User: The target is PilL, a type IV pilus biogenesis protein from Enterobacterales.

Target sequence: MPKTPIQTEKNWRAQKGSTLKETLYLWVEQEKCLPDKKRTWSLIWDTDTNYRIDAPLSFSGTFRDALNGIFRLYAKATVPLFAGINTTQCLLKVDDQERHS

Starting minibinder: SIKGWEFLLVEAKDADRTRRELSRLLEAAGYEVVSNKVQEVRNKNGSRPILLFEAKPSDDAEDFDDLVEELAKDFNIVFASDFTRIGQ

Backbone model:
């Protein structure tokens, strides 16, 4: 069933054959940074580890909802990956350090 | 969570000198420099290198916002704040 525009933020997709790094780059490049609507978010990839997307993934909601969804998949991976955000500066940082909350 | 950790992103022509100078200044202000490395910032305009400092305040550290305001007089600080962990 189609969602009404008022209740749907966005659909966030990760394509099979891509990687987590490239997926997040596409997500940040389209997410607008308030209050300056001309800027979008930026990605800091602070890890040597990247994972291939082996099946299509889809997440509904806000950017933060999508990040919560996709990072749940990596919390118990061989090298766990974590995300941190700063909404004032519109930065997404991905790392493999559990002590950075 | 590791609340109170602060991050600094700095553009520098001489990365090695800036890493040393900023590390000394942060430590003098009561911050333990946990990491200072060149990282990549990527957005719709491409990728660029940047110095990423991770600093942990001691109990008597100077106020971070005041410190950053002073450091900005001599360094090109493009980001200074913390990160909120997600996905837990």
């Amino acid at each position: 069933m189609p969602k009404t525009p008022i209740q749907t933020e966005k659909n966030w997709r990760a394509q099979k054959g891509s990687t987590l790094k490239e997926t997040l780059y596409l997500w940040v490049e389209q997410e607008k940074c308030l209050p300056d609507k001309k800027r979008t978010w930026s990605l800091i990839w602070d890890t040597d580890t990247n994972y291939r997307i082996d099946a299509p993934l889809s997440f509904s909601g806000t950017f933060r909802d999508a990040l919560n969804g996709i990072f749940r998949l990596y919390a118990k991976a061989t090298v766990p990956l974590f995300a941190g955000i700063n909404t004032t500066q519109c930065l997404l940082k991905v790392d493999d350090q559990e002590r950075h909350s | 969570s590791i609340k109170g950790w602060e991050f600094l992103l700095v553009e520098a022509k001489d990365a090695d000198r800036t890493r040393r100078e900023l590390s000394r200044l942060l430590e003098a202000a009561g911050y333990e420099v946990v990491s200072n490395k060149v990282q990549e910032v990527r957005n719709k305009n491409g990728s660029r290198p940047i110095l990423l400092f991770e600093a942990k305040p001691s109990d008597d550290a100077e106020d971070f916002d005041d410190l950053v305001e002073e450091l900005a007089k001599d360094f090109n600080i493009v980001f200074a704040s913390d990160f909120t962990r997600i996905g837990q």

Reply: All structures and binding outcomes here are computational predictions, not measured results.

User: What does I2F/N43Y do to the binder?

Reply: The variant ranks lower than the starting design. F2 rests on target R99 as I2 does. Y43 still packs on target S42 but loses the asparagine's hydrogen bonds to S42 and Y25, which may contribute.

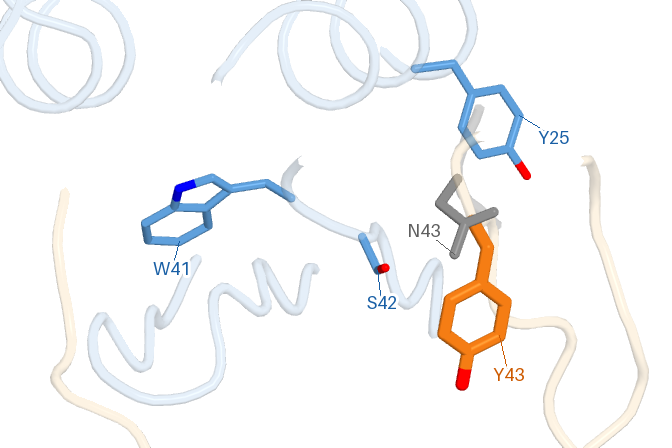
N43Y near target Y25 and S42, with the old side chain gray, the new one orange and target residues blue. In every panel, a dashed line is a polar contact in that particular model; the text counts only contacts that most of the models share.

User: And L9R/R42L/N43Y/F83W?

Reply: Predicted affinity is about unchanged, so the starting sequence remains the working design. R9 gains a hydrogen bond to target Q89, while L42 gives up a salt bridge to target E22. Y43 keeps the backbone bond to target Y25 this time, and W83 covers the same residues as F83. Gains and losses may cancel.

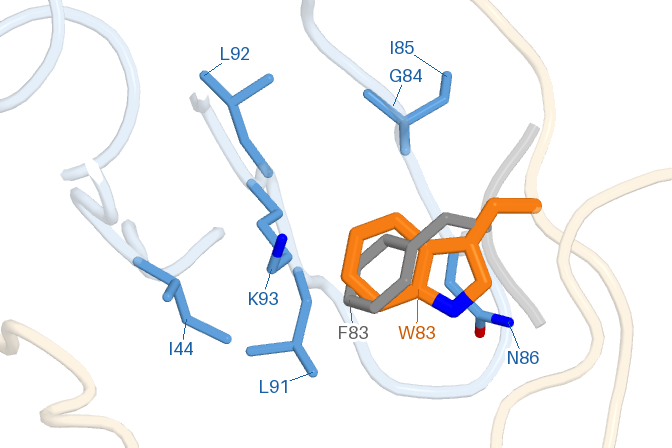
F83W beside target G84, I85, N86, L91 and K93.

User: What about I2M/K44E/E54F/Q88I?

Reply: It is predicted to bind more weakly. Binder K44 packs on target E29 and T40 and hydrogen-bonds to the K38 backbone. Glutamate only grazes them, perhaps repelled by E29. M2 loses target R99, and neither F54 nor I88 finds a lasting partner.

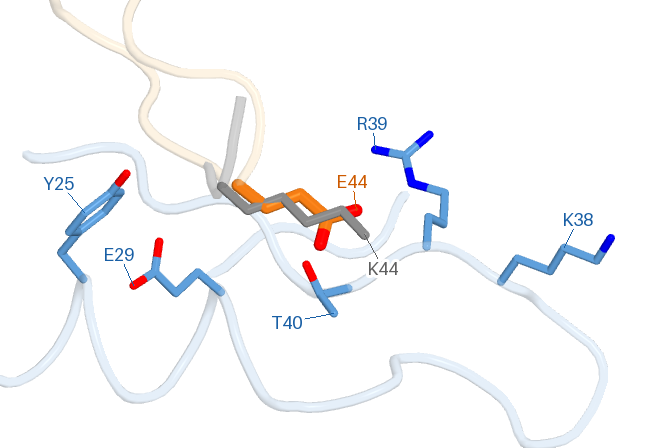
K44E with target E29, K38 and T40.

User: How does R85Y/G87S fare?

Reply: It ranks about level and is not kept. Y85 trades the salt bridge to target D95 for broader packing and hydrogen bonds to K93, D95 and R99. S87 loses the glycine's backbone bond to target N68, possibly offsetting any gain.

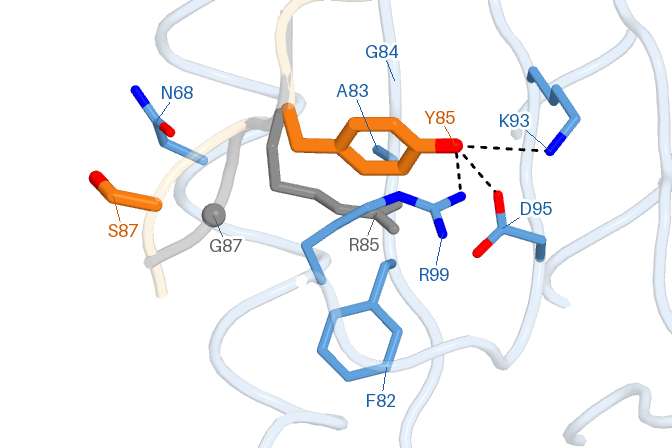
R85Y and G87S with target N68, F82, K93, D95 and R99.

User: F7H/E40S/K44R/F83V?

Reply: These mutations are expected to hurt. V83 keeps target G84 and I85 but seems too short to reach N86, L91 and K93. R44 retains the positive charge yet loses the bond to target K38. Binder positions 7 and 40 are peripheral before and after.

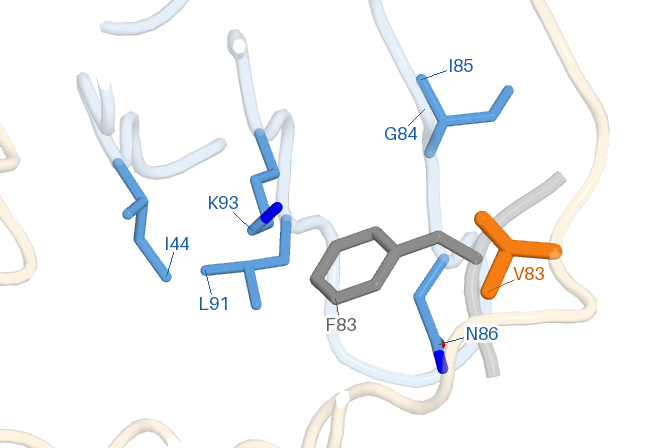
F83V near target G84, I85, N86, L91 and K93.

User: What happens with L9F/E40D/F79Y/T84V?

Reply: Predicted affinity decreases. F9 adds packing on target I44 and L91, while Y79, on the binder's fourth strand, loses target N86. V84 keeps its backbone bond to target I85, and D40 stays marginal. These contacts do not clearly explain the drop.

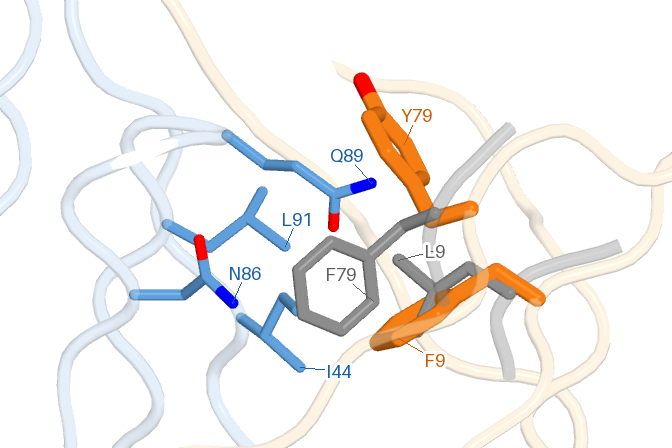
F79Y and L9F with target I44, N86, Q89 and L91.

User: And L9F/K44F/T84V/I86E?

Reply: This variant is far less likely to bind, by the model. Binder I86, in the C-terminal loop, packs on target R64, L67, A83 and I85. Glutamate forms a salt bridge with R64 but loses packing on L67 and A83, and a charge probably suits that largely nonpolar patch poorly. F44 also loses target T40 and K38. F9 and V84 behave as before.

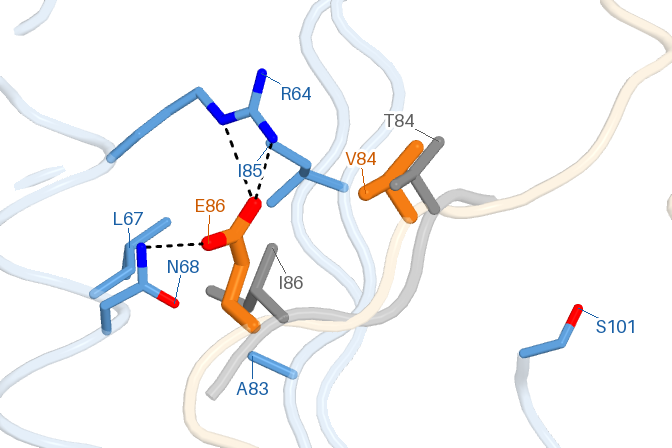
I86E and T84V with target R64, L67, A83 and I85.

User: What about R42Y/K44D/F79Q/D82Q?

Reply: It ranks lower. Y42 exchanges the salt bridge to target E22 for a hydrogen bond to K21. D44 hardly reaches target E29 and T40, and Q79 gives up the ring's packing on target N86, Q89 and L91. Either loss could matter. Q82 preserves the backbone bond to N86.

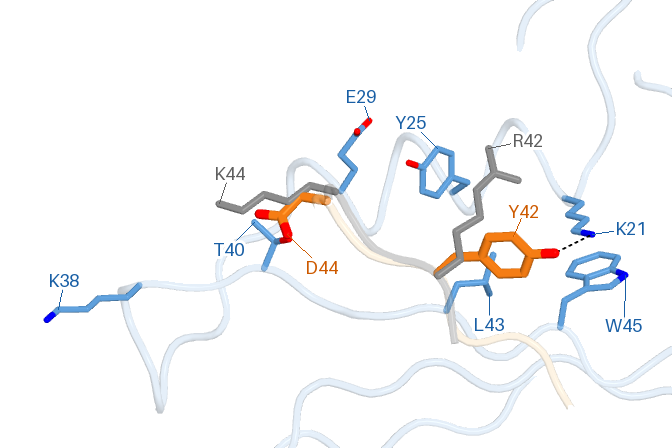
R42Y and K44D with target K21, Y25, E29, T40 and L43.

User: How about I2F/F79L?

Reply: The pair is predicted to bind more tightly and becomes the working design. F2 still lies against target R99, while L79 keeps target N86 but releases Q89 and L91. The contacts do not account for the gain, and neither mutation is tested alone.

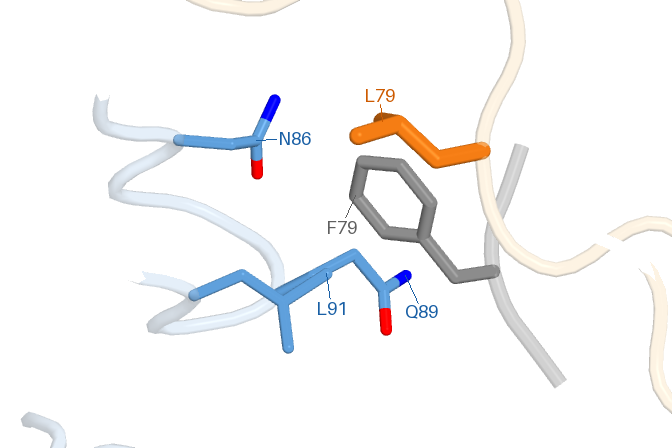
F79L beside target N86, Q89 and L91.

User: What does F2M/R85K do?

Reply: Predicted binding stays about the same, and the working design stands. M2 loses target R99, suggesting that this contact is dispensable. Binder R85, which here only packs on target F82, gives way to a lysine resting on S101.

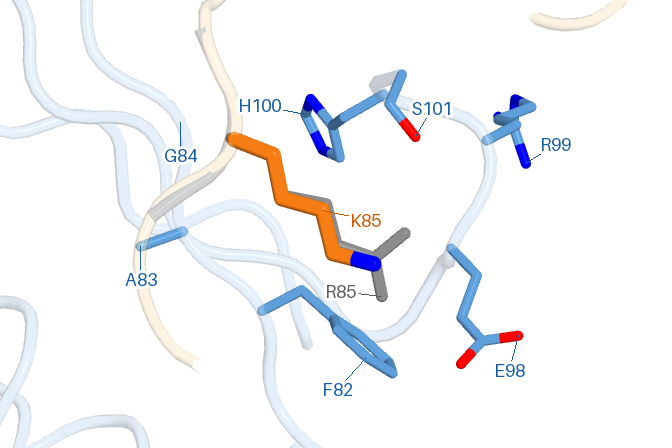
R85K with target F82 and S101.

User: F2V/Q39M/V78A/I86A?

Reply: Predicted affinity falls. A86 keeps the backbone bond to target A83 but no longer reaches R64, L67 or N68, again suggesting a need for nonpolar bulk. M39 swaps a hydrogen bond to target D46 for packing on I44. V2 and A78 make no stable contact.

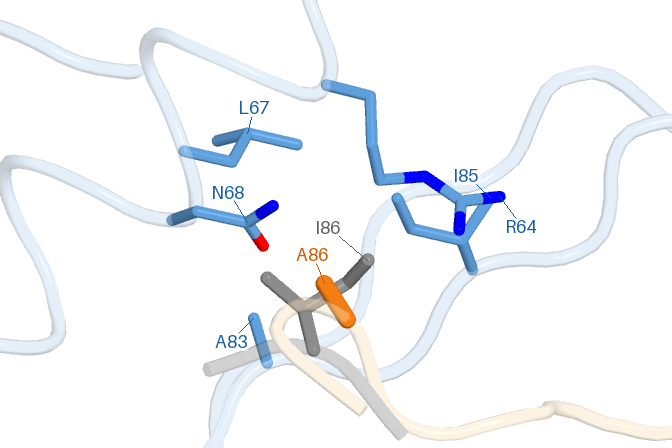
I86A with target R64, L67, N68, A83 and I85.

User: And E27R/F83L?

Reply: This is expected to help, and both mutations enter the working design. L83 loses target L91 but keeps G84, I85, N86 and K93, so leucine appears to have the reach that valine lacks. Position 27, in a binder helix, stays off the interface, although its charge reversal could contribute indirectly.

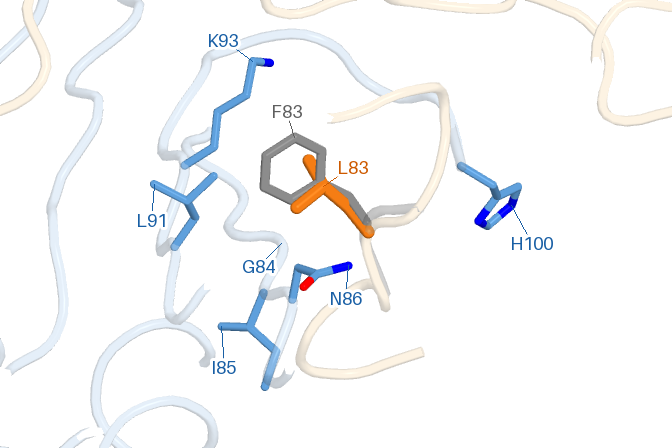
F83L among target G84, I85, N86, L91 and K93.

User: What about K44E/L79F?

Reply: The variant is less likely to bind, by the model. F79 regains target Q89 and L91, but E44 loses target E29 and K38 while holding on to T40. Nearby, binder R42 loses its salt bridge and N43 its hydrogen bonds, so the mutation at 44 may unsettle this loop.

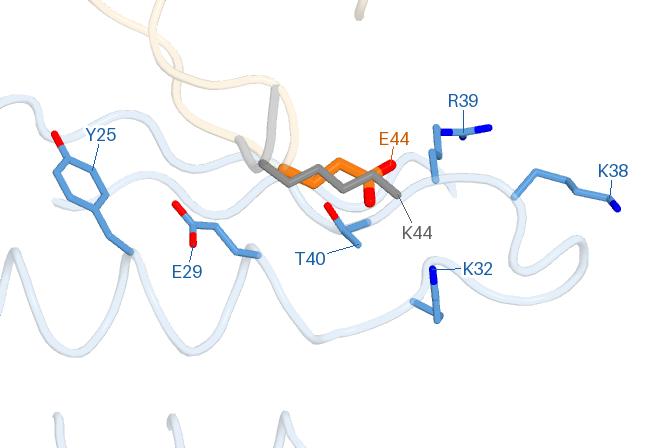
K44E near target E29, K32, K38 and T40.

User: How does Q39V/N43F/L79F/D82Q fare?

Reply: It ranks higher and becomes the working design. V39, on the binder's second strand, gives up a hydrogen bond to target D46 and packs on both I44 and D46. Its neighbor E40 gains a backbone bond to target W45. Valine favors strands, so it may help the two proteins pair edge to edge.

F43 loses the asparagine's hydrogen bonds, F79 now packs on target S42 and L91, and Q82 keeps only the backbone bond to target N86. Binder E54 also gains a salt bridge to target K93. No single mutation can take the credit.

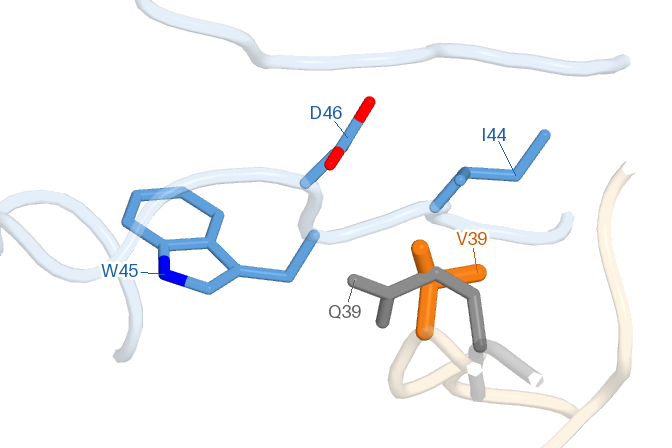
Q39V with target I44, W45 and D46.

User: And V39L/Q88G?

Reply: Predicted affinity decreases sharply. L39 loses target I44, and the bond from binder E40 to target W45 disappears, consistent with valine supporting the strand pairing. Binder Q88 packs on and hydrogen-bonds to target R99 in the working design, and glycine does neither. Either mutation could be responsible.

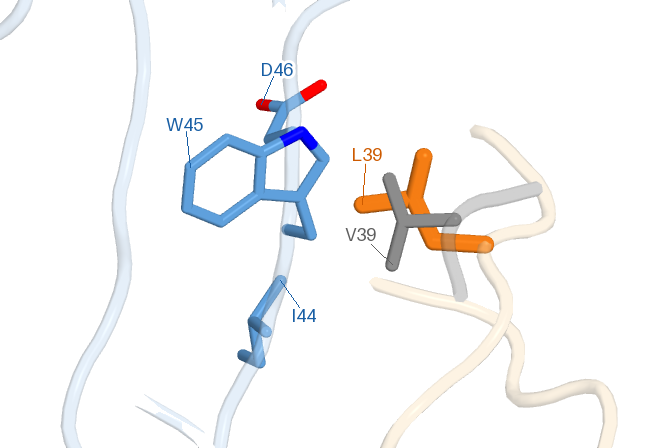
V39L with target I44, W45 and D46.

User: What about R85Y/Q88N?

Reply: It is predicted to bind more weakly. Y85 again replaces the salt bridge to target D95 with packing and hydrogen bonds, while the shorter N88 loses target R99. Binder G87 also loses its bond to target N68. Since R85Y appears earlier in a neutral variant, Q88N is a plausible cause, though the backgrounds differ.

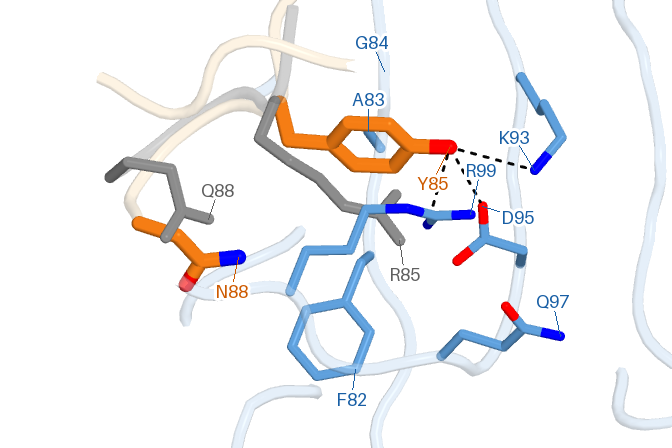
R85Y and Q88N with target F82, K93, D95 and R99.

User: Which design is best overall?

Reply: The one carrying I2F/E27R/Q39V/N43F/D82Q/F83L, with position 79 back to phenylalanine. It ranks far higher than the start, and its modelled interface is confident.

Its sequence: SFKGWEFLLVEAKDADRTRRELSRLLRAAGYEVVSNKVVEVRFKNGSRPILLFEAKPSDDAEDFDDLVEELAKDFNIVFASQLTRIGQ

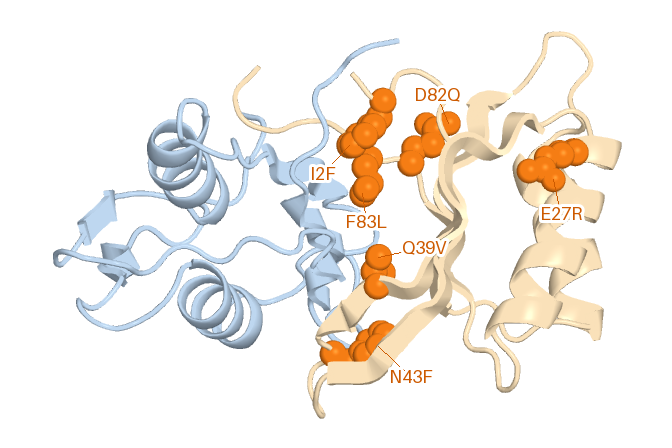
The whole complex, with the target pale blue, the binder pale orange and side chains that differ from the start as orange spheres.

User: What does this target want from a binder?

Reply: The predictions favor backbone pairing along two target strands. Binder residues 40 and 42 bond to target W45 and L43, with V39 and V41 covering I44. Binder residues 82, 84 and 86 bond to target N86, I85 and A83.

Around that frame, they favor valine at binder position 39, leucine at 83 and isoleucine at 86, the last against target L67, A83 and I85. Position 79 suits phenylalanine or leucine, depending on context. Among polar residues, they favor keeping binder K44 beside target T40 and Q88 against target R99, while position 85 is more tolerant.

They argue against acidic residues at 44, charge or small size at 86, valine at 83, leucine at 39 and shortening 88. These preferences are inferred from mutations made in combination, and added contacts alone do not guarantee higher predicted affinity.